# Editing a minibinder against a biotin carboxyl carrier protein

The target was the biotin carboxyl carrier protein subunit of acetyl-CoA carboxylase from Catalimonadaceae, possibly a single domain of it.

Target sequence: MLLKANIHEQQKYEVELKSEQTLINNQDFSHKLSSLTEHTFHLLHEHRSYKIEVVKSDYSRKDFLLKINGRQIPVKLQDRFDQLIEAMGMQAADELADKEILAPMPGLVLQFHVNEGDEVKKGSPLLTLEAMKMENVLKSPGDGKVAKIHVEAGKSVEKNQLMVVLE

Starting binder, a 68-residue helical miniprotein: SKRLLIREVDRLFEKYRAEGLITDQFYVNFFRALRVVKKYNPPKEKAALIMDEMKKIAEDYIEERRKQ

The two are predicted to dock like this:
Amino acid sequence: MLLKANIHEQQKYEVELKSEQTLINNQDFSHKLSSLTEHTFHLLHEHRSYKIEVVKSDYSRKDFLLKINGRQIPVKLQDRFDQLIEAMGMQAADELADKEILAPMPGLVLQFHVNEGDEVKKGSPLLTLEAMKMENVLKSPGDGKVAKIHVEAGKSVEKNQLMVVLE
Amino acid sequence: SKRLLIREVDRLFEKYRAEGLITDQFYVNFFRALRVVKKYNPPKEKAALIMDEMKKIAEDYIEERRKQ
Repeated sequence: MLLKANIHEQQKYEVELKSEQTLINNQDFSHKLSSLTEHTFHLLHEHRSYKIEVVKSDYSRKDFLLKINGRQIPVKLQDRFDQLIEAMGMQAADELADKEILAPMPGLVLQFHVNEGDEVKKGSPLLTLEAMKMENVLKSPGDGKVAKIHVEAGKSVEKNQLMVVLE
Repeated sequence: SKRLLIREVDRLFEKYRAEGLITDQFYVNFFRALRVVKKYNPPKEKAALIMDEMKKIAEDYIEERRKQ
């Protein structure tokens, strides 16, 4: 998997993730990464220890705020699709972030309040998700028309699973 | 039609998701890119080239996961 990472909006790196190795700018990056919690990690690299915390994450925009040994570092990622879009002179996918409804937590889809083709506004109810024995009505993050529903009532979803697309 | 093509890709990706060959995040990223291309509405020849590149990216990703 090939990524471009932009650090502090100034430093760009090509990161290639292979099954048993990582390349940074086509050079082997020897490391050992351990998960301490869902949002904290320990990295060993060149006999140095780094404590990494994911302070903020936005998977739709690929914007992250990391804290590495106490220092906050903003990171922007691009995948191969983002790179293709940019190379073709098309607008970045950020404009579509309000068009994707991802599951905010694991849960059970109880019912839909919309159908494909329906017009919605910011705040319109889309579906009800059961999590932690509570019903959560998920609302539209923006205006649009329901283009696709990717999940089914009575089935479980995982955190960050795509549920609804607007157009 | 472009709508029929999207349905075919969606069916194929459901199969690969069931086999563990693509992640939910890869699925989201692929369809987000497809929506950008659809909104941009390039001429047919350029659209075909872009779709071929997107297919190649997906094939490379799936091949890497099969090696795992």

The site on the target included a largely hydrophobic helical stretch (F81, L84, I85, M88), the segment following it (M90 to L96), and a neighboring surface of strands and loops (E100, K148, H150, L162, V165). The binder faced it mainly with its second and third helices.

All structures and binding outcomes described here were computed, and none was measured in an assay. Each candidate carried one binder edit and was compared with the running best, which at first was the starting design.

## 1. N29D

N29D, in binder helix 2, was predicted to be deleterious. The asparagine had hydrogen-bonded to target D79 and rested against target F81. Aspartate kept the F81 contact but replaced the hydrogen bond with a negative charge close to D79. The two side chains are almost the same shape, so repulsion between carboxylates was a likely cause. The starting design remained the running best.

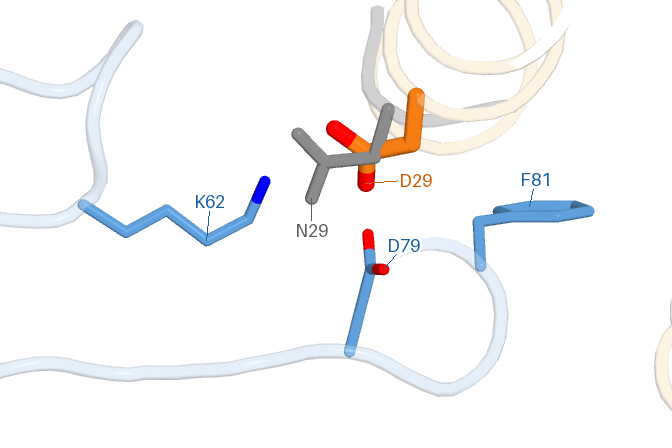
The N29D edit near target K62, D79 and F81, with the old side chain in gray, the new one in orange and target residues in blue. Here and below, any dashes link polar atoms that lie close in one sampled model; the description keeps to bonds found in a majority of the models.

## 2. N29F

N29F was expected to reduce affinity sharply. The complex could not be modelled with confidence, so no contacts could be assigned to the new ring. Phenylalanine cannot reproduce the asparagine's hydrogen bond to target D79 and may have been too bulky beside target F81, but both explanations were conjecture. The edit was dropped.

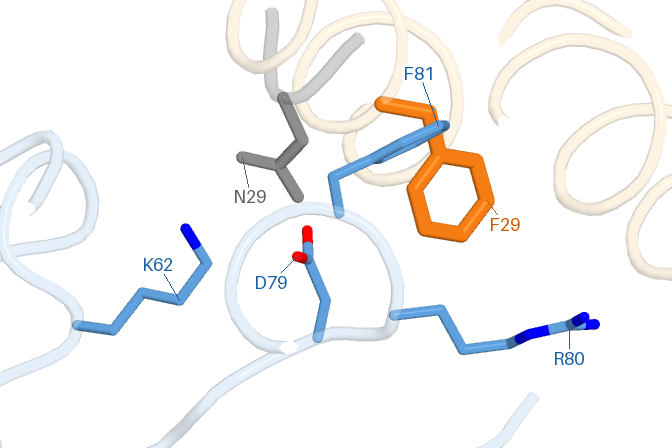
The N29F variant laid onto the earlier design's pose, with target K62, D79, R80 and F81.

## 3. K39R

K39R, farther along helix 2, was predicted to be neutral. The lysine had formed a salt bridge with target E95, whereas the arginine lay against target L96. A nonpolar contact may have offset the lost ion pair, or neither may have mattered much. K39 was retained.

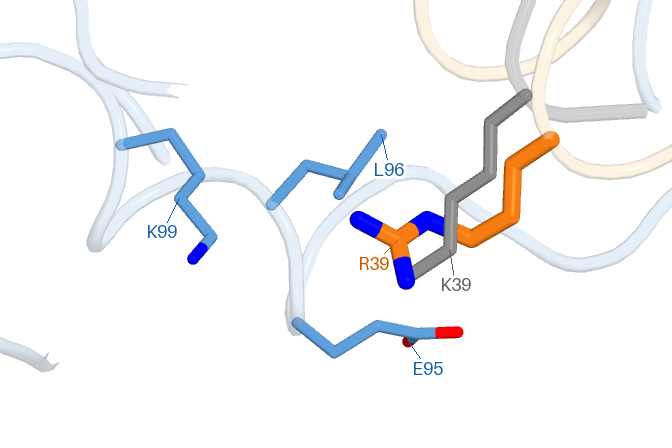
The K39R edit with target E95, L96 and K99.

## 4. Y40N

Y40N, near the end of helix 2, was expected to enhance affinity. The tyrosine had leaned on target M90. Asparagine preserved that contact and added a hydrogen bond to the backbone of target Q91, suggesting that a short amide suited the exposed backbone of this loop.

Other contacts moved too. Binder Y27 gained packing and a hydrogen bond with target K148, and binder R17 paired with target E152. Meanwhile binder N29 and R32 lost their hydrogen bonds to target D79 and the S60 backbone, respectively. The predicted gain may therefore have been partly nonlocal. This candidate became the running best.

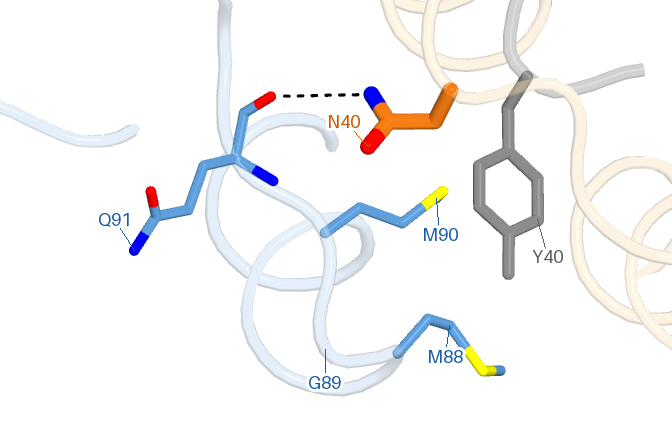
The Y40N edit beside target M88, G89, M90 and Q91.

## 5. R35E

Predicted binding was weaker with R35E. This helix 2 arginine had formed a salt bridge with target E100, hydrogen-bonded to the L96 backbone, and lain along L96 and V165. Glutamate kept only the L96 packing and brought its charge near target E167. Binder Y27 also let go of target K148. The acidic surroundings appeared to favor a long, positive hydrogen-bond donor, and R35 stayed.

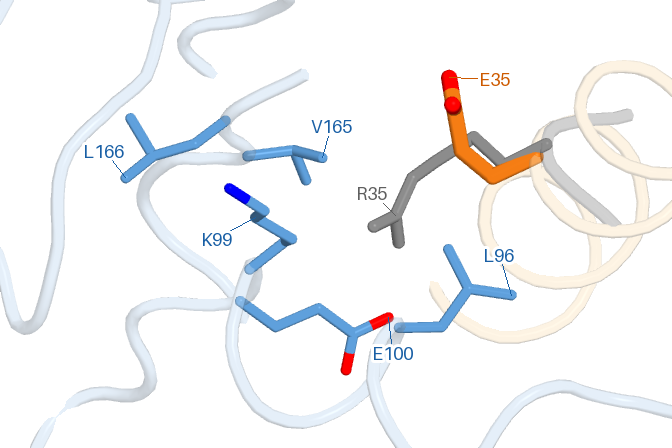
The R35E edit among target L96, K99, E100, V165 and L166.

## 6. N40L

N40L was predicted to diminish binding greatly. Leucine still touched target M90, but its side chain could not make the asparagine's hydrogen bond to the Q91 backbone. Elsewhere, binder Y27 and F31 lost interactions with target K148. Tyrosine and leucine had both reached M90 and both fared worse than asparagine, which suggested that the polar amide offered something that packing alone did not. N40 was kept.

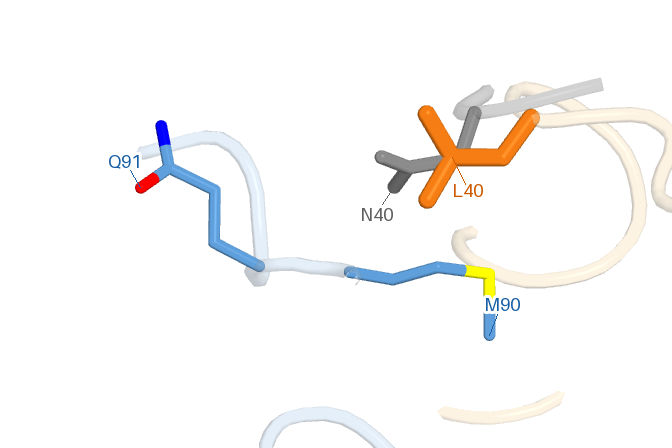
The N40L edit next to target M90 and Q91.

## 7. F31Y

F31Y, in helix 2, was predicted to boost binding. The phenylalanine had sat against target K148, H150 and V165, and tyrosine sat against the same residues. A hydroxyl might suit a partly polar patch bordered by lysine and histidine, but no new hydrogen bond appeared, so the contacts did not explain the gain. The running best became Y40N/F31Y.

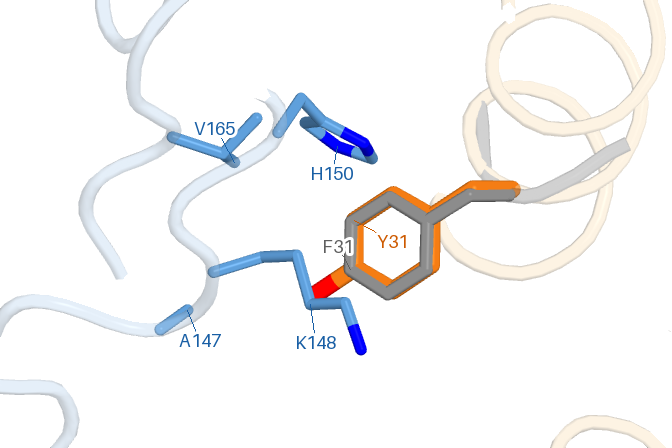
The F31Y edit with target A147, K148, H150 and V165.

## 8. K39R

On the Y40N/F31Y background, K39R was predicted to leave binding about the same. Here the lysine had packed against target E95 and L96 while forming a salt bridge with E95. Arginine retained the salt bridge and the L96 contact. Together with candidate 3, this suggested that either long basic side chain served. Lysine stayed in place.

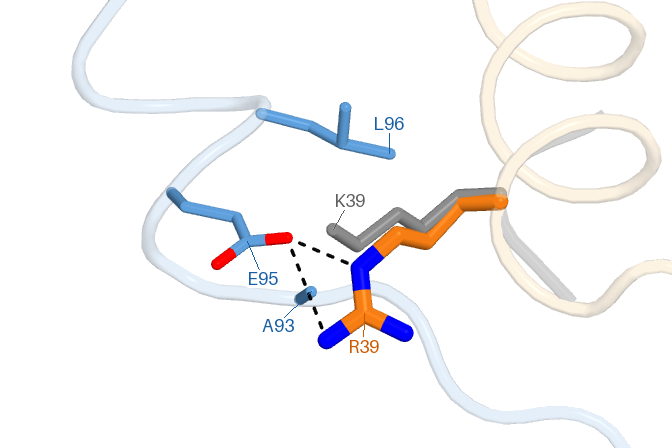
The K39R edit near target A93, E95 and L96.

## 9. N29I

N29I was expected to hurt binding. In the running best, N29 touched target F81 without hydrogen-bonding to D79, and isoleucine also touched F81. Loss of that bond therefore could not be the explanation. Instead, binder V36, K39 and L49 lost their respective contacts with target A92, L96 and M88, as though the branched side chain had disturbed the seating of the helices. Across the residues tried here, a compact, uncharged amide seemed the best fit, and N29 remained.

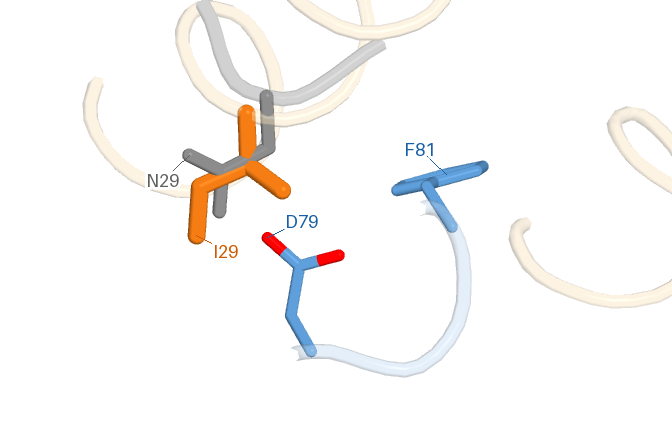
The N29I edit beside target D79 and F81.

## 10. I50R

I50R, in binder helix 3, was predicted to reduce affinity. The isoleucine had nestled against target M88 and M90. Arginine reached L84 and M88 but left M90 and found no salt-bridge partner. Binder K46 also lost both its packing against M88 and its hydrogen bond to that residue's backbone. Binder V36 and V37 picked up M88 contacts, but these probably did not repay the cost of placing a charge on a hydrophobic surface. The edit was not carried forward.

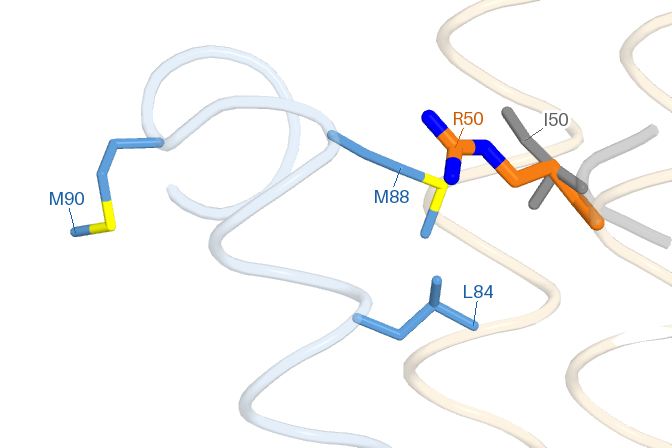
The I50R edit with target L84, M88 and M90.

## 11. R35I

With R35I, predicted binding was much weaker. Isoleucine stayed against target L96 but gave up the arginine's salt bridge to E100, its hydrogen bond to the L96 backbone and its contact with V165. Binder Y27 and Y31 also came away from target K148, although helix 1 gained some contacts.

An uncharged residue had thus fared even worse than glutamate. The shared problem was probably the loss of arginine's reach and polar interactions, more than charge repulsion. The running best was unchanged.

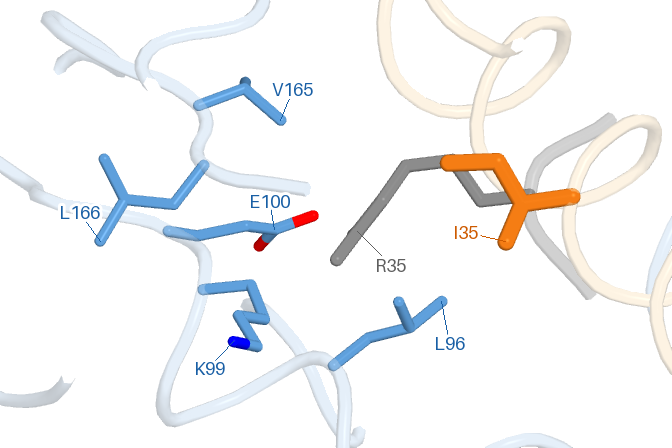
The R35I edit among target L96, K99, E100, V165 and L166.

## 12. R32H

R32H, in helix 2, was predicted to be strongly deleterious. The arginine had formed a salt bridge with target E100, despite lying near the positive charge of target K62. Histidine, shorter and mostly uncharged at neutral pH, only grazed target A93. Binder Y27 lost its hold on target K148, and binder V28 left target H150. The salt bridge may have helped position this whole part of the helix. R32 was retained.

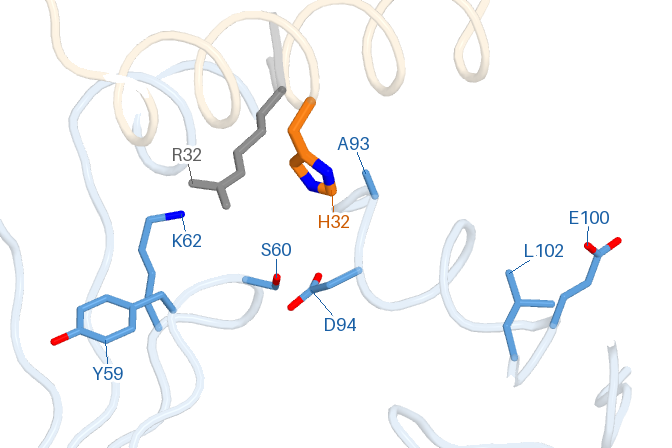
The R32H edit with target residues including S60, K62, A93 and E100.

## 13. R32E

R32E was expected to cause a large drop in affinity. Reversing the charge might in principle have exploited target K62, but the glutamate made no such pair and only brushed target A93. The salt bridge to E100 was gone and the binder shifted, with its V36 and N40 gaining contacts around target Q91 to L96 while its D10 and Y27 released K148. As with histidine, the result suggested that pairing with E100 outweighed any repulsion from K62. The edit was discarded.

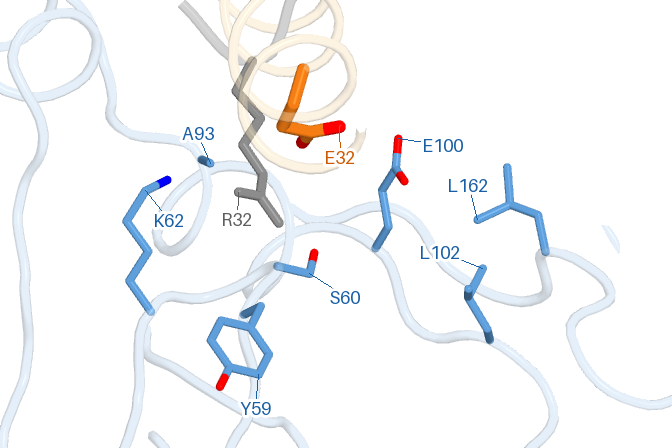
The R32E edit with target residues including K62, A93, E100 and L102.

## 14. Y31S

Y31S was predicted to weaken binding markedly. The tyrosine ring had covered target K148, H150 and V165, whereas serine made no lasting contact with the target. Binder Y27 and R35 also lost their hydrogen bonds to target K148 and the L96 backbone, respectively. A hydroxyl alone was evidently not enough: this position seemed to need the aromatic surface that phenylalanine and tyrosine share. Y31 stayed.

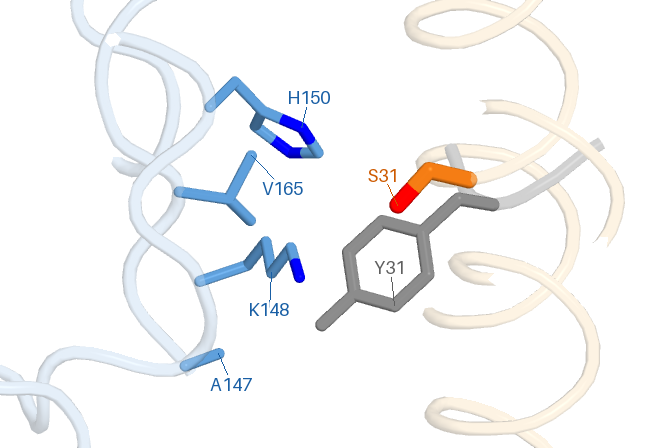
The Y31S edit with target A147, K148, H150 and V165.

## 15. F30H

F30H, in helix 2, was expected to help binding. Both the old ring and the new one lay against target F81. In the edited design, F13 from binder helix 1 also reached F81, and binder E14 replaced D10 as the salt-bridge partner of target K148. The smaller ring may have made room for F13. The E14 pairing had also appeared in candidates with weaker predicted binding, so it was unlikely to explain the gain alone. The running best became Y40N/F31Y/F30H.

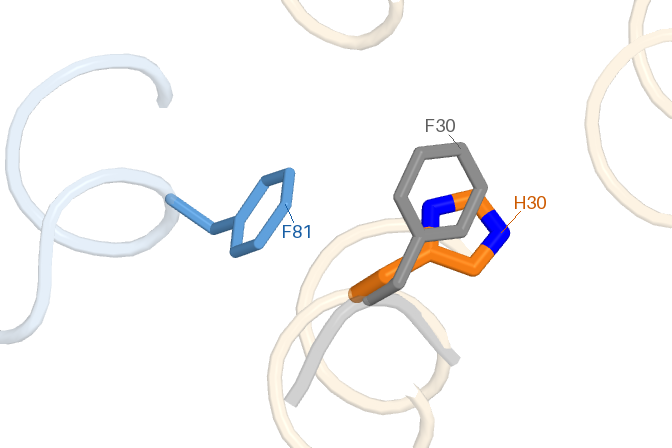
The F30H edit beside target F81.

## 16. Q68R

Q68R, at the binder's C terminus, was predicted to be neutral. The glutamine had no stable contact with the target in the running best, and arginine merely placed a positive charge near target K18. A flexible end outside the main interface could probably accommodate that charge at little cost. Q68 was kept.

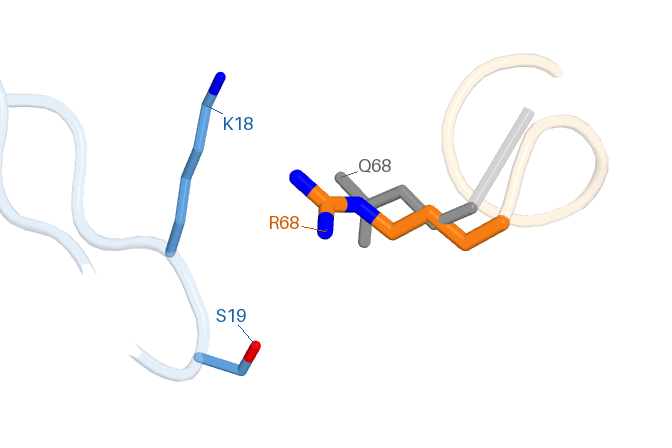
The Q68R edit near target K18 and S19.

## The final design

The best design overall was F30H/F31Y/Y40N. Its predicted binding was far stronger than that of the starting design, and its interface was modelled with confidence.

Final sequence: SKRLLIREVDRLFEKYRAEGLITDQFYVNHYRALRVVKKNNPPKEKAALIMDEMKKIAEDYIEERRKQ

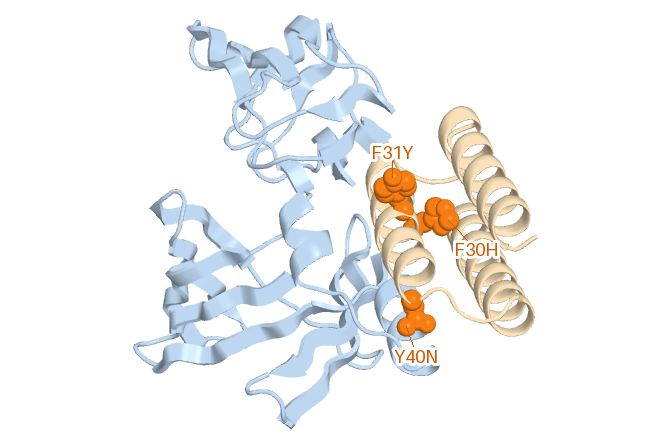
The final complex, with the target in pale blue, the binder in pale orange and the side chains that differ from the start as orange spheres.

## What the predictions favored

The predictions favored a binder that covered the target's hydrophobic helix. Binder F13, F26, H30, A33, M54 and I57 surrounded target F81, while V36, L49 and I50 lay along the stretch from L84 to M90. Most of these positions were never edited, so their roles were inferred from the model. Among those tested, position 30 favored histidine over phenylalanine, and position 50 favored hydrophobic isoleucine over arginine.

On the neighboring surface, the predictions favored an aromatic ring at binder position 31, preferably tyrosine, against target K148, H150 and V165, with binder Y27 alongside. They also favored arginine at both 32 and 35, each pairing with target E100. Binder position 39, near target E95, accepted lysine or arginine, and terminal position 68 accepted glutamine or arginine.

Asparagine was preferred at binder position 29, beside target D79 and F81, and at position 40, beside target M90. Neither kept its earlier hydrogen bond in the final model, so those bonds were at most part of the reason. The changes to avoid, on these predictions, were acidic or bulky nonpolar residues at 29, leucine at 40, a positive charge at 50, and loss of the ring at 31 or of either arginine facing E100.